Scientist: The target is a polymerase beta nucleotidyltransferase domain-containing protein from Ignavibacteriota.

Its sequence is: MQNKALNIINEINKVLEETYSDFKGIYFFGSQSKNINPIESDYDLALIFSRKIDRKFKNEIIDLIYGFDLKYEVVLDVKIFSESEIKNPITPFRRKIKNEGFFYGV

The starting minibinder is: MEEEEEEEEEEIDELWDMFQQYYRQYRKLYIRAKRSGSKDAAKLLILEARIEIFKAFLKLLEDN

The predicted pose of the binder on its target:
């Protein structure tokens, strides 16, 4: 449901902004973002930070996001990118996120 | 020397990706089971254990 998706995204946005000073926002993409209405679909999110993204940071963010999976009983399929990776998208996947995704900035 | 370090880092990234896929897969199965109201306590406990195992593997790959 779109209202549920926006509520979850807004809360994640607030928590990440409060926790990480270099958090820039969330791209919401995939079937759920296009209002293709399967209630059981995954939510595809790309989380953008201005730091270099390493394995330790990916694990930290993915663990944090699991708390939202449990709270809302939804599946959040997250990718973590630097601002430079999404600003200069070198793969078709990154280009699709930038061009077709909905961005919710902080 | 530099080539060996780059090859080792690629192998760690491949392992991280594999463990991350299993971690995410078991998280999905767990959430879907809870959302559907599953009463199979053994299934839920097995999924929880698998989630924790792969989380531990991912943690080990951070600290190389």
């Amino acid at each position: 449901m779109q209202n549920k998706a926006l509520n979850i995204i807004n809360e994640i946005n607030k928590v990440l902004e409060e926790t990480y000073s270099d958090f820039k926002g969330i791209y919401f993409f995939g079937s759920q973002s296009k209002n293709i209405n399967p209630i059981e679909s995954d939510y595809d999110l790309a989380l953008i930070f201005s730091r270099k993204i390493d394995r330790k940071f990916k694990n930290e963010i993915i663990d944090l996001i699991y708390g939202f999976d449990l709270k809302y009983e939804v599946v959040l399929d997250v990718k973590i990118f630097s601002e430079s990776e999404i600003k200069n998208p070198i793969t078709p996947f990154r280009r699709k996120i930038k061009n077709e995704g909905f961005f919710y900035g902080v | 020397m530099e080539e060996e370090e780059e090859e080792e880092e690629e192998e760690i990234d491949e392992l991280w990706d594999m463990f991350q896929q299993y971690y995410r897969q078991y998280r999905k199965l767990y959430i879907r089971a809870k959302r559907s109201g599953s009463k199979d306590a053994a299934k839920l406990l097995i999924l929880e254990a698998r989630i924790e195992i792969f989380k531990a593997f991912l943690k080990l790959l951070e600290d190389n």

Colleague: Every structure and binding outcome here is a computed prediction, not a measurement.

Scientist: The first step swaps binder arginine 27 to aspartate and isoleucine 31 to arginine. Arg27 touches target Ile62 and Tyr66 and pairs with Asp69, while Ile31 covers the target patch around Leu70 and Val75. What happens?

Colleague: It ranks far worse, so the start remains our reference. No reliable bound arrangement emerges. Plausibly, target Asp69 repels the aspartate and the largely nonpolar patch disfavors arginine.

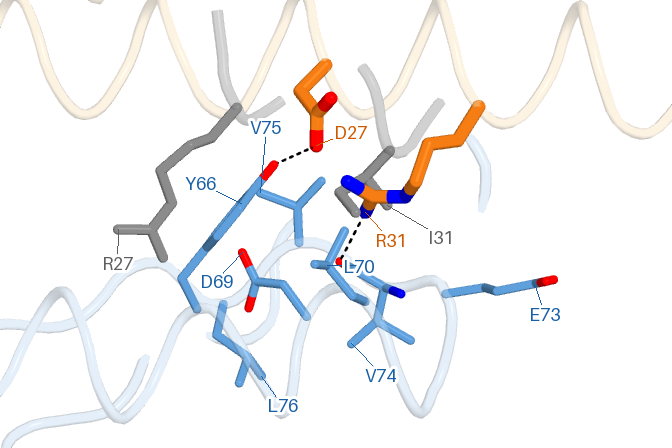
Arginine 27 to aspartate and isoleucine 31 to arginine near target Tyr66, Asp69 and Val75, with old side chains gray, new ones orange and target residues blue. The close-ups each come from a single predicted structure, whose polar contacts are dashed; some don't hold up in repeat predictions, and the text doesn't count them.

Scientist: What about isoleucine 12 to phenylalanine, tyrosine 23 to histidine and leucine 58 to isoleucine? The originals contact target Arg55, Ile62 and Asn59, respectively.

Colleague: That is predicted to impair binding and is dropped. Phe12 and Ile58 keep their partners, but His23 leaves target Ile62 and only grazes Asp63. Lost nonpolar cover may contribute, as may hydrogen bonds lost elsewhere.

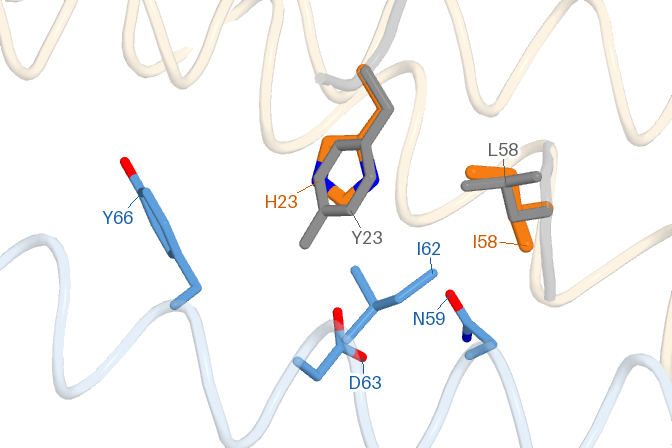
Tyrosine 23 to histidine and leucine 58 to isoleucine, with target Asn59, Ile62 and Asp63.

Scientist: Next come lysine 28 to arginine and leucine 61 to valine. Lys28 pairs with target Asp42 and rests on Val75, and Leu61's backbone hydrogen-bonds to target Arg55.

Colleague: This ranks better and becomes the reference. Those contacts persist, while binder Arg27 and Arg32 gain hydrogen bonds to the target backbone at Leu76 and Glu40. The first helix may sit more snugly.

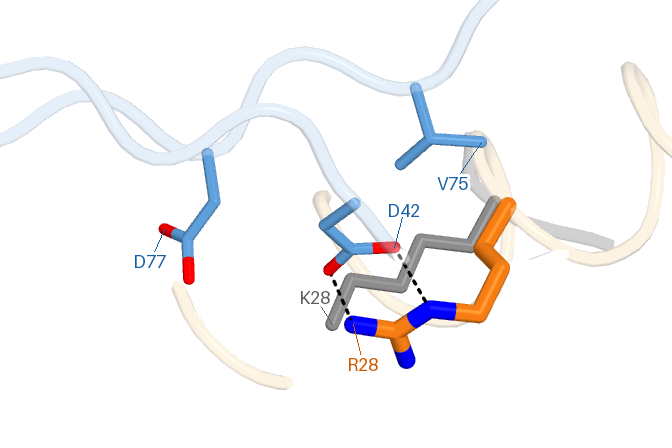
Lysine 28 to arginine, with target Asp42, Val75 and Asp77.

Scientist: And isoleucine 51 to threonine with glutamate 62 to isoleucine? Ile51, on the second helix, touches target Tyr66. Glu62, in the tail, meets target Arg55 and Lys56 and hydrogen-bonds to Asn59.

Colleague: The pair is predicted to impair binding greatly, so the reference stays. Thr51 still reaches target Tyr66, but Ile62 lacks the glutamate's hydrogen bonds. Removing an acid beside positive target residues is probably costly, though neither swap is isolated.

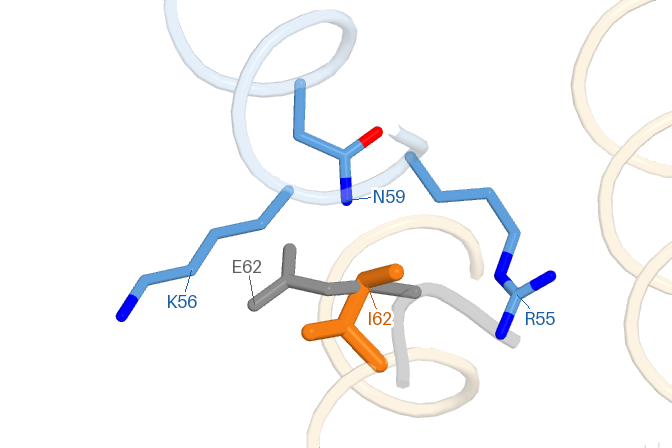
Glutamate 62 to isoleucine, with target Arg55, Lys56 and Asn59.

Scientist: Take arginine 28 to alanine, isoleucine 31 to valine and glutamate 62 to phenylalanine. Arg28 pairs with target Asp42, Ile31 covers the target's Leu70 patch, and Glu62 bonds to target Asn59.

Colleague: It ranks far worse and is discarded. Ala28 loses the salt bridge, Val31 falls short of target Leu70, and Phe62 only skims the surface. Any of these losses could matter.

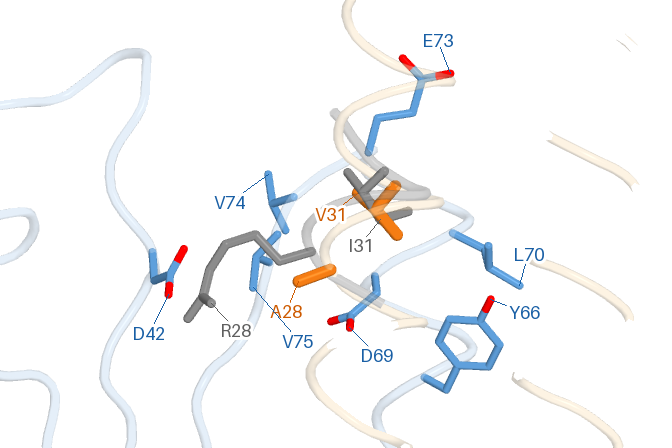
Isoleucine 31 to valine and arginine 28 to alanine, with target Asp42, Leu70 and Val75.

Scientist: How do isoleucine 31 to aspartate and arginine 32 to isoleucine fare? Ile31 occupies that same patch, and Arg32 forms a salt bridge with target Glu40.

Colleague: They rank far worse, and neither is kept. The binder has no dependable placement. An acid between target Asp69 and Glu73 seems unfavorable, and isoleucine cannot replace a salt bridge.

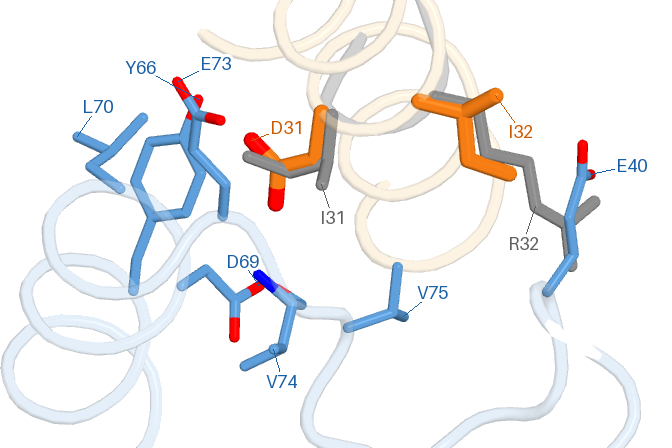
Isoleucine 31 to aspartate and arginine 32 to isoleucine, overlaid on the reference's pose, with target Glu40, Asp69 and Glu73.

Scientist: This step swaps arginine 24 to lysine and valine 61 to leucine. Arg24 pairs with target Asp77, and Val61's backbone bonds to target Arg55.

Colleague: Predicted binding is about unchanged, so the reference holds. Lys24 keeps the salt bridge, though near target Lys79, and Leu61 keeps the backbone bond. This hints that Arg28 mattered more than Val61 earlier.

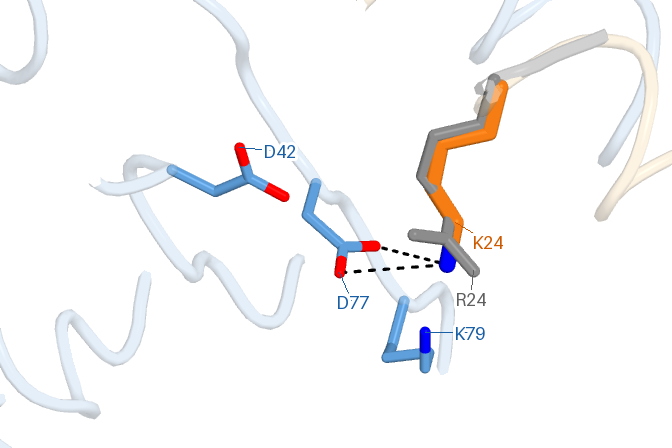
Arginine 24 to lysine, with target Asp42, Asp77 and Lys79.

Scientist: What of arginine 24 to glutamine, leucine 58 to asparagine and glutamate 62 to leucine? Arg24 engages target Asp77, and the other two hydrogen-bond to target Asn59.

Colleague: Together they are predicted to impair binding severely and are dropped. Without a trustworthy complex, I can only suspect lost charge attraction, or looser packing between the binder's helices around Asn58.

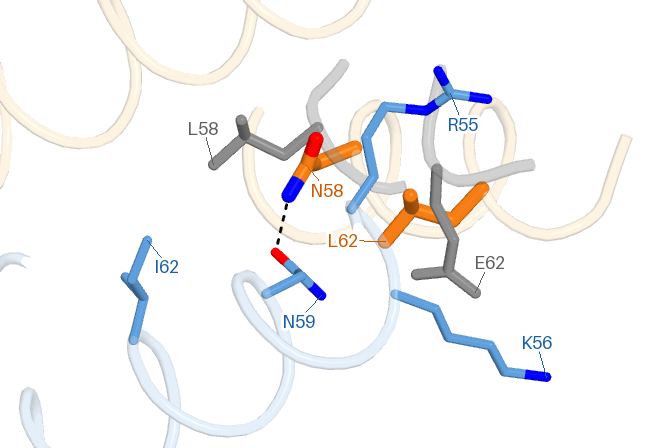
Glutamate 62 to leucine and leucine 58 to asparagine, with target Arg55, Lys56 and Asn59.

Scientist: Consider isoleucine 12 to valine, aspartate 13 to leucine and arginine 27 to glutamate. Ile12 leans on target Arg55, Asp13 pairs with it, and Arg27 pairs with target Asp69.

Colleague: This ranks far worse, leaving the reference in place. Its position on the target is uncertain, but a salt bridge is probably lost at 13, and an acid at 27 would again face target Asp69.

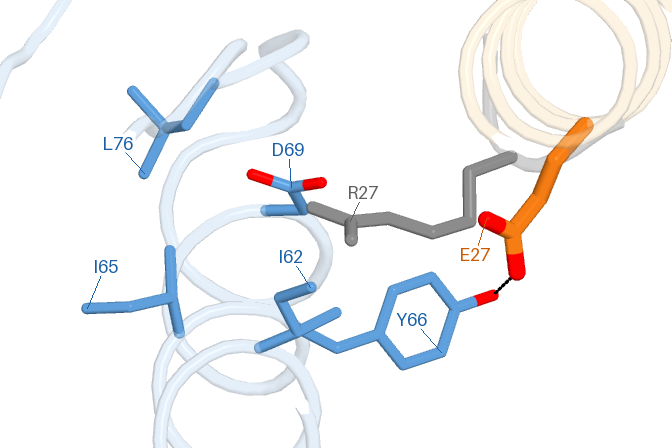
Arginine 27 to glutamate, with target Tyr66, Asp69 and Leu76.

Scientist: Now glutamate 9 to lysine, aspartate 13 to glutamine and valine 61 to alanine. Both acids form salt bridges with target Arg55, which also bonds to Val61's backbone.

Colleague: The step ranks worse and is set aside. Lys9 finds no stable partner, Gln13 offers target Arg55 only a hydrogen bond, and Ala61 retains its backbone bond. Lost charge pairing is the likely cost.

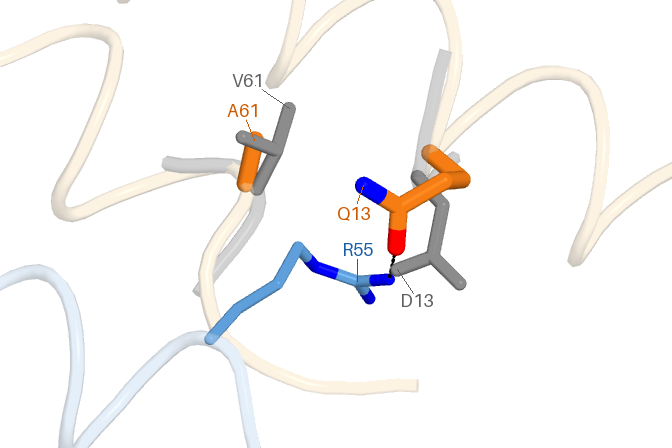
Aspartate 13 to glutamine and valine 61 to alanine, with target Arg55.

Scientist: How about isoleucine 12 to leucine, glutamine 20 to tyrosine and lysine 34 to leucine? Ile12 touches target Arg55, Gln20 just brushes target Ile62, and Lys34 has no lasting contact.

Colleague: These are predicted to improve binding, giving a new reference. Leu12 stays on target Arg55 and Leu34 grazes target Glu73. Tyr20 lies against target Ile62 and hydrogen-bonds to Asp77 and the Val78 backbone. A ring with a hydroxyl seems suited to that mixed surface, though it cannot take sole credit.

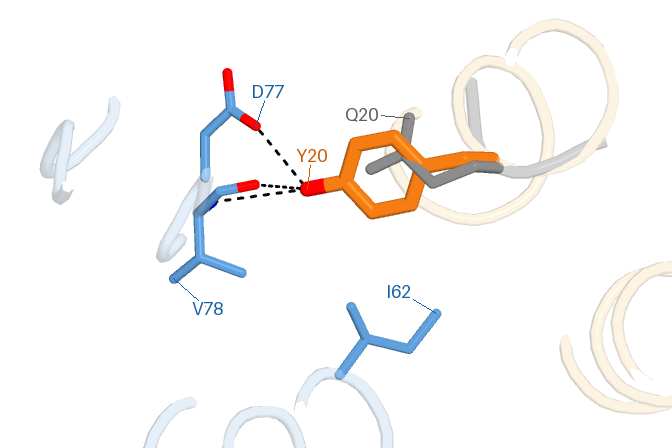
Glutamine 20 to tyrosine, with target Ile62, Asp77 and Val78.

Scientist: Then arginine 27 to leucine and leucine 58 to methionine? Arg27 touches target Tyr66, pairs with Asp69 and bonds to the Ile62 and Leu76 backbones. Leu58's backbone bonds to target Asn59.

Colleague: The design ranks better and takes over as the reference. Leu27 nestles against target Tyr66, Asp69 and Val75, and Met58 keeps the backbone bond. Binder Tyr23 now reaches target Tyr66, and binder Lys59 pairs with target Asp63. These gains may outweigh the lost polar contacts.

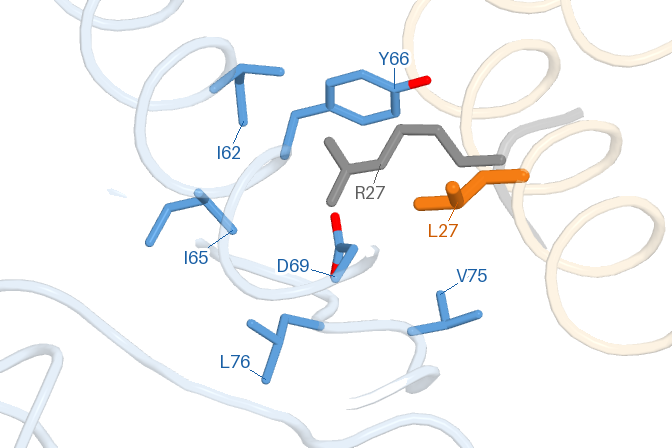
Arginine 27 to leucine, with target Tyr66, Asp69 and Val75.

Scientist: Next are glutamate 9 to aspartate and phenylalanine 54 to tyrosine. Glu9 pairs with target Arg55, while Phe54 makes no consistent target contact.

Colleague: They rank about the same and are not carried forward. Asp9 preserves the salt bridge and adds a backbone hydrogen bond, while Tyr54 stays uninvolved. Charge appears to matter more than length at 9.

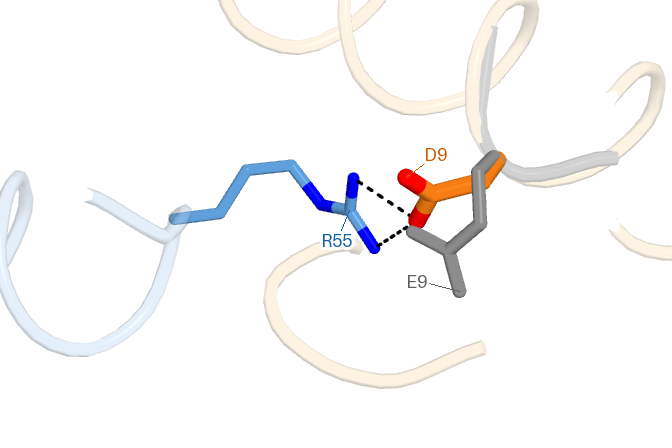
Glutamate 9 to aspartate, with target Arg55.

Scientist: And arginine 24 to leucine with aspartate 63 to proline? Arg24 bridges target Asp42 and Asp77, and the binder's Asp63 hardly reaches target Arg55.

Colleague: Predicted binding stays about level, and the reference is retained. Leu24 touches target Asp77 without salt bridges, while Pro63 settles against target Asp54, Arg55 and Lys56. Either those bridges are dispensable or the proline compensates.

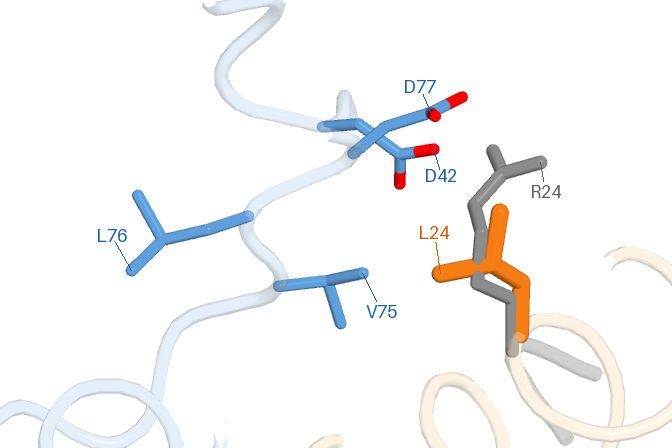
Arginine 24 to leucine, with target Asp42, Val75 and Asp77.

Scientist: What follows from tyrosine 30 to tryptophan and valine 61 to glutamate? Tyr30 rests on target Leu70, and Val61 bonds through its backbone to target Arg55.

Colleague: They are predicted to impair binding sharply, so neither stays. No credible complex forms in the prediction, leaving no contacts to explain why.

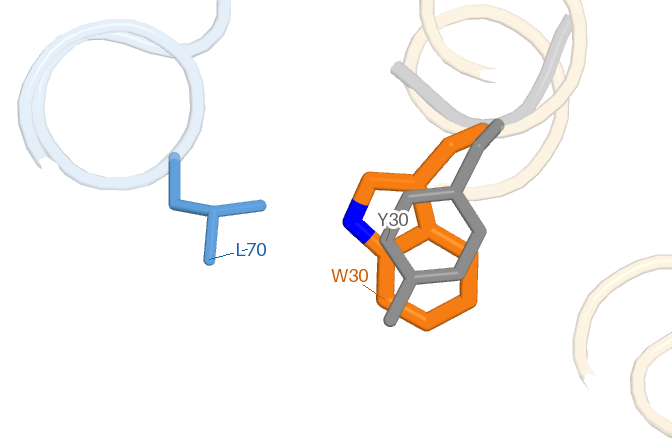
Tyrosine 30 to tryptophan, with target Leu70.

Scientist: Take leucine 27 to arginine, lysine 43 to leucine and leucine 60 to alanine. Leu27 touches target Tyr66, Asp69 and Val75, and the others have no regular target partner.

Colleague: That ranks worse, and the reference stands. Arg27 regains its salt bridge with target Asp69 but leaves Val75, and binder Tyr23 loses target Tyr66. Leu43 and Ala60 remain off the interface, which points to a preference for leucine at 27, although they could affect the fold.

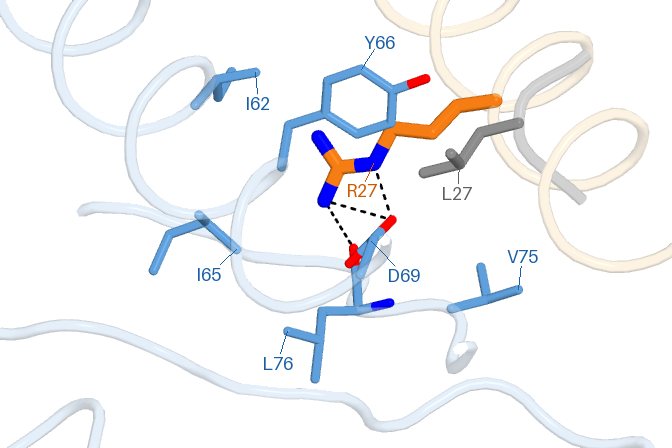
Leucine 27 to arginine, with target Tyr66, Asp69 and Val75.

Scientist: Which design is best overall?

Colleague: The one carrying Leu12, Tyr20, Leu27, Arg28, Leu34, Met58 and Val61. It ranks far better than the start, with a confidently modelled interface.

Its sequence is: MEEEEEEEEEELDELWDMFYQYYRQYLRLYIRALRSGSKDAAKLLILEARIEIFKAFMKLVEDN

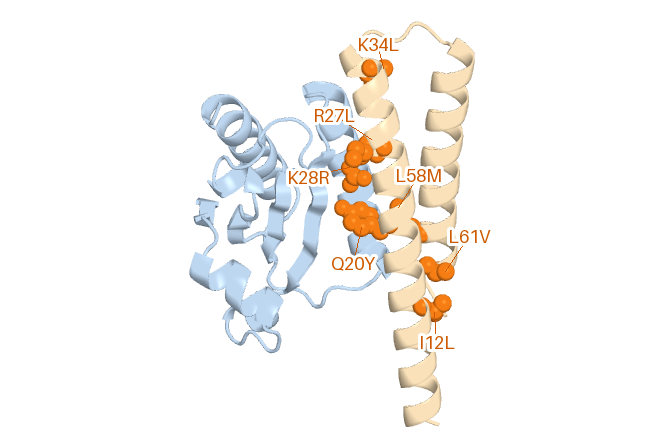
The final complex, with the target pale blue, the binder pale orange and side chains that differ from the start as orange spheres.

Scientist: So what does this target want from a binder?

Colleague: The predictions favor a nonpolar center flanked by matching charges. Along the binder's first helix, aromatic Trp16, Tyr20 and Tyr23 surround target Ile62, while Leu27, Tyr30 and Ile31 cover target Tyr66, Leu70 and Val75. At one end, acids at 9 and 13 pair with target Arg55. At the other, arginines at 28 and 32 meet target Asp42 and Glu40. The second helix adds Ile51 against target Tyr66 and lysines at 55 and 59 for target Asp63, and the tail's Glu62 hydrogen-bonds to target Asn59.

Binder position 24 looks more tolerant, and 61 takes valine or leucine. Because the swaps came in groups, individual blame is uncertain, but the predictions disfavor acids at 27, charged or smaller residues at 31, nonpolar replacements for Glu62, and removal of the acids facing target Arg55.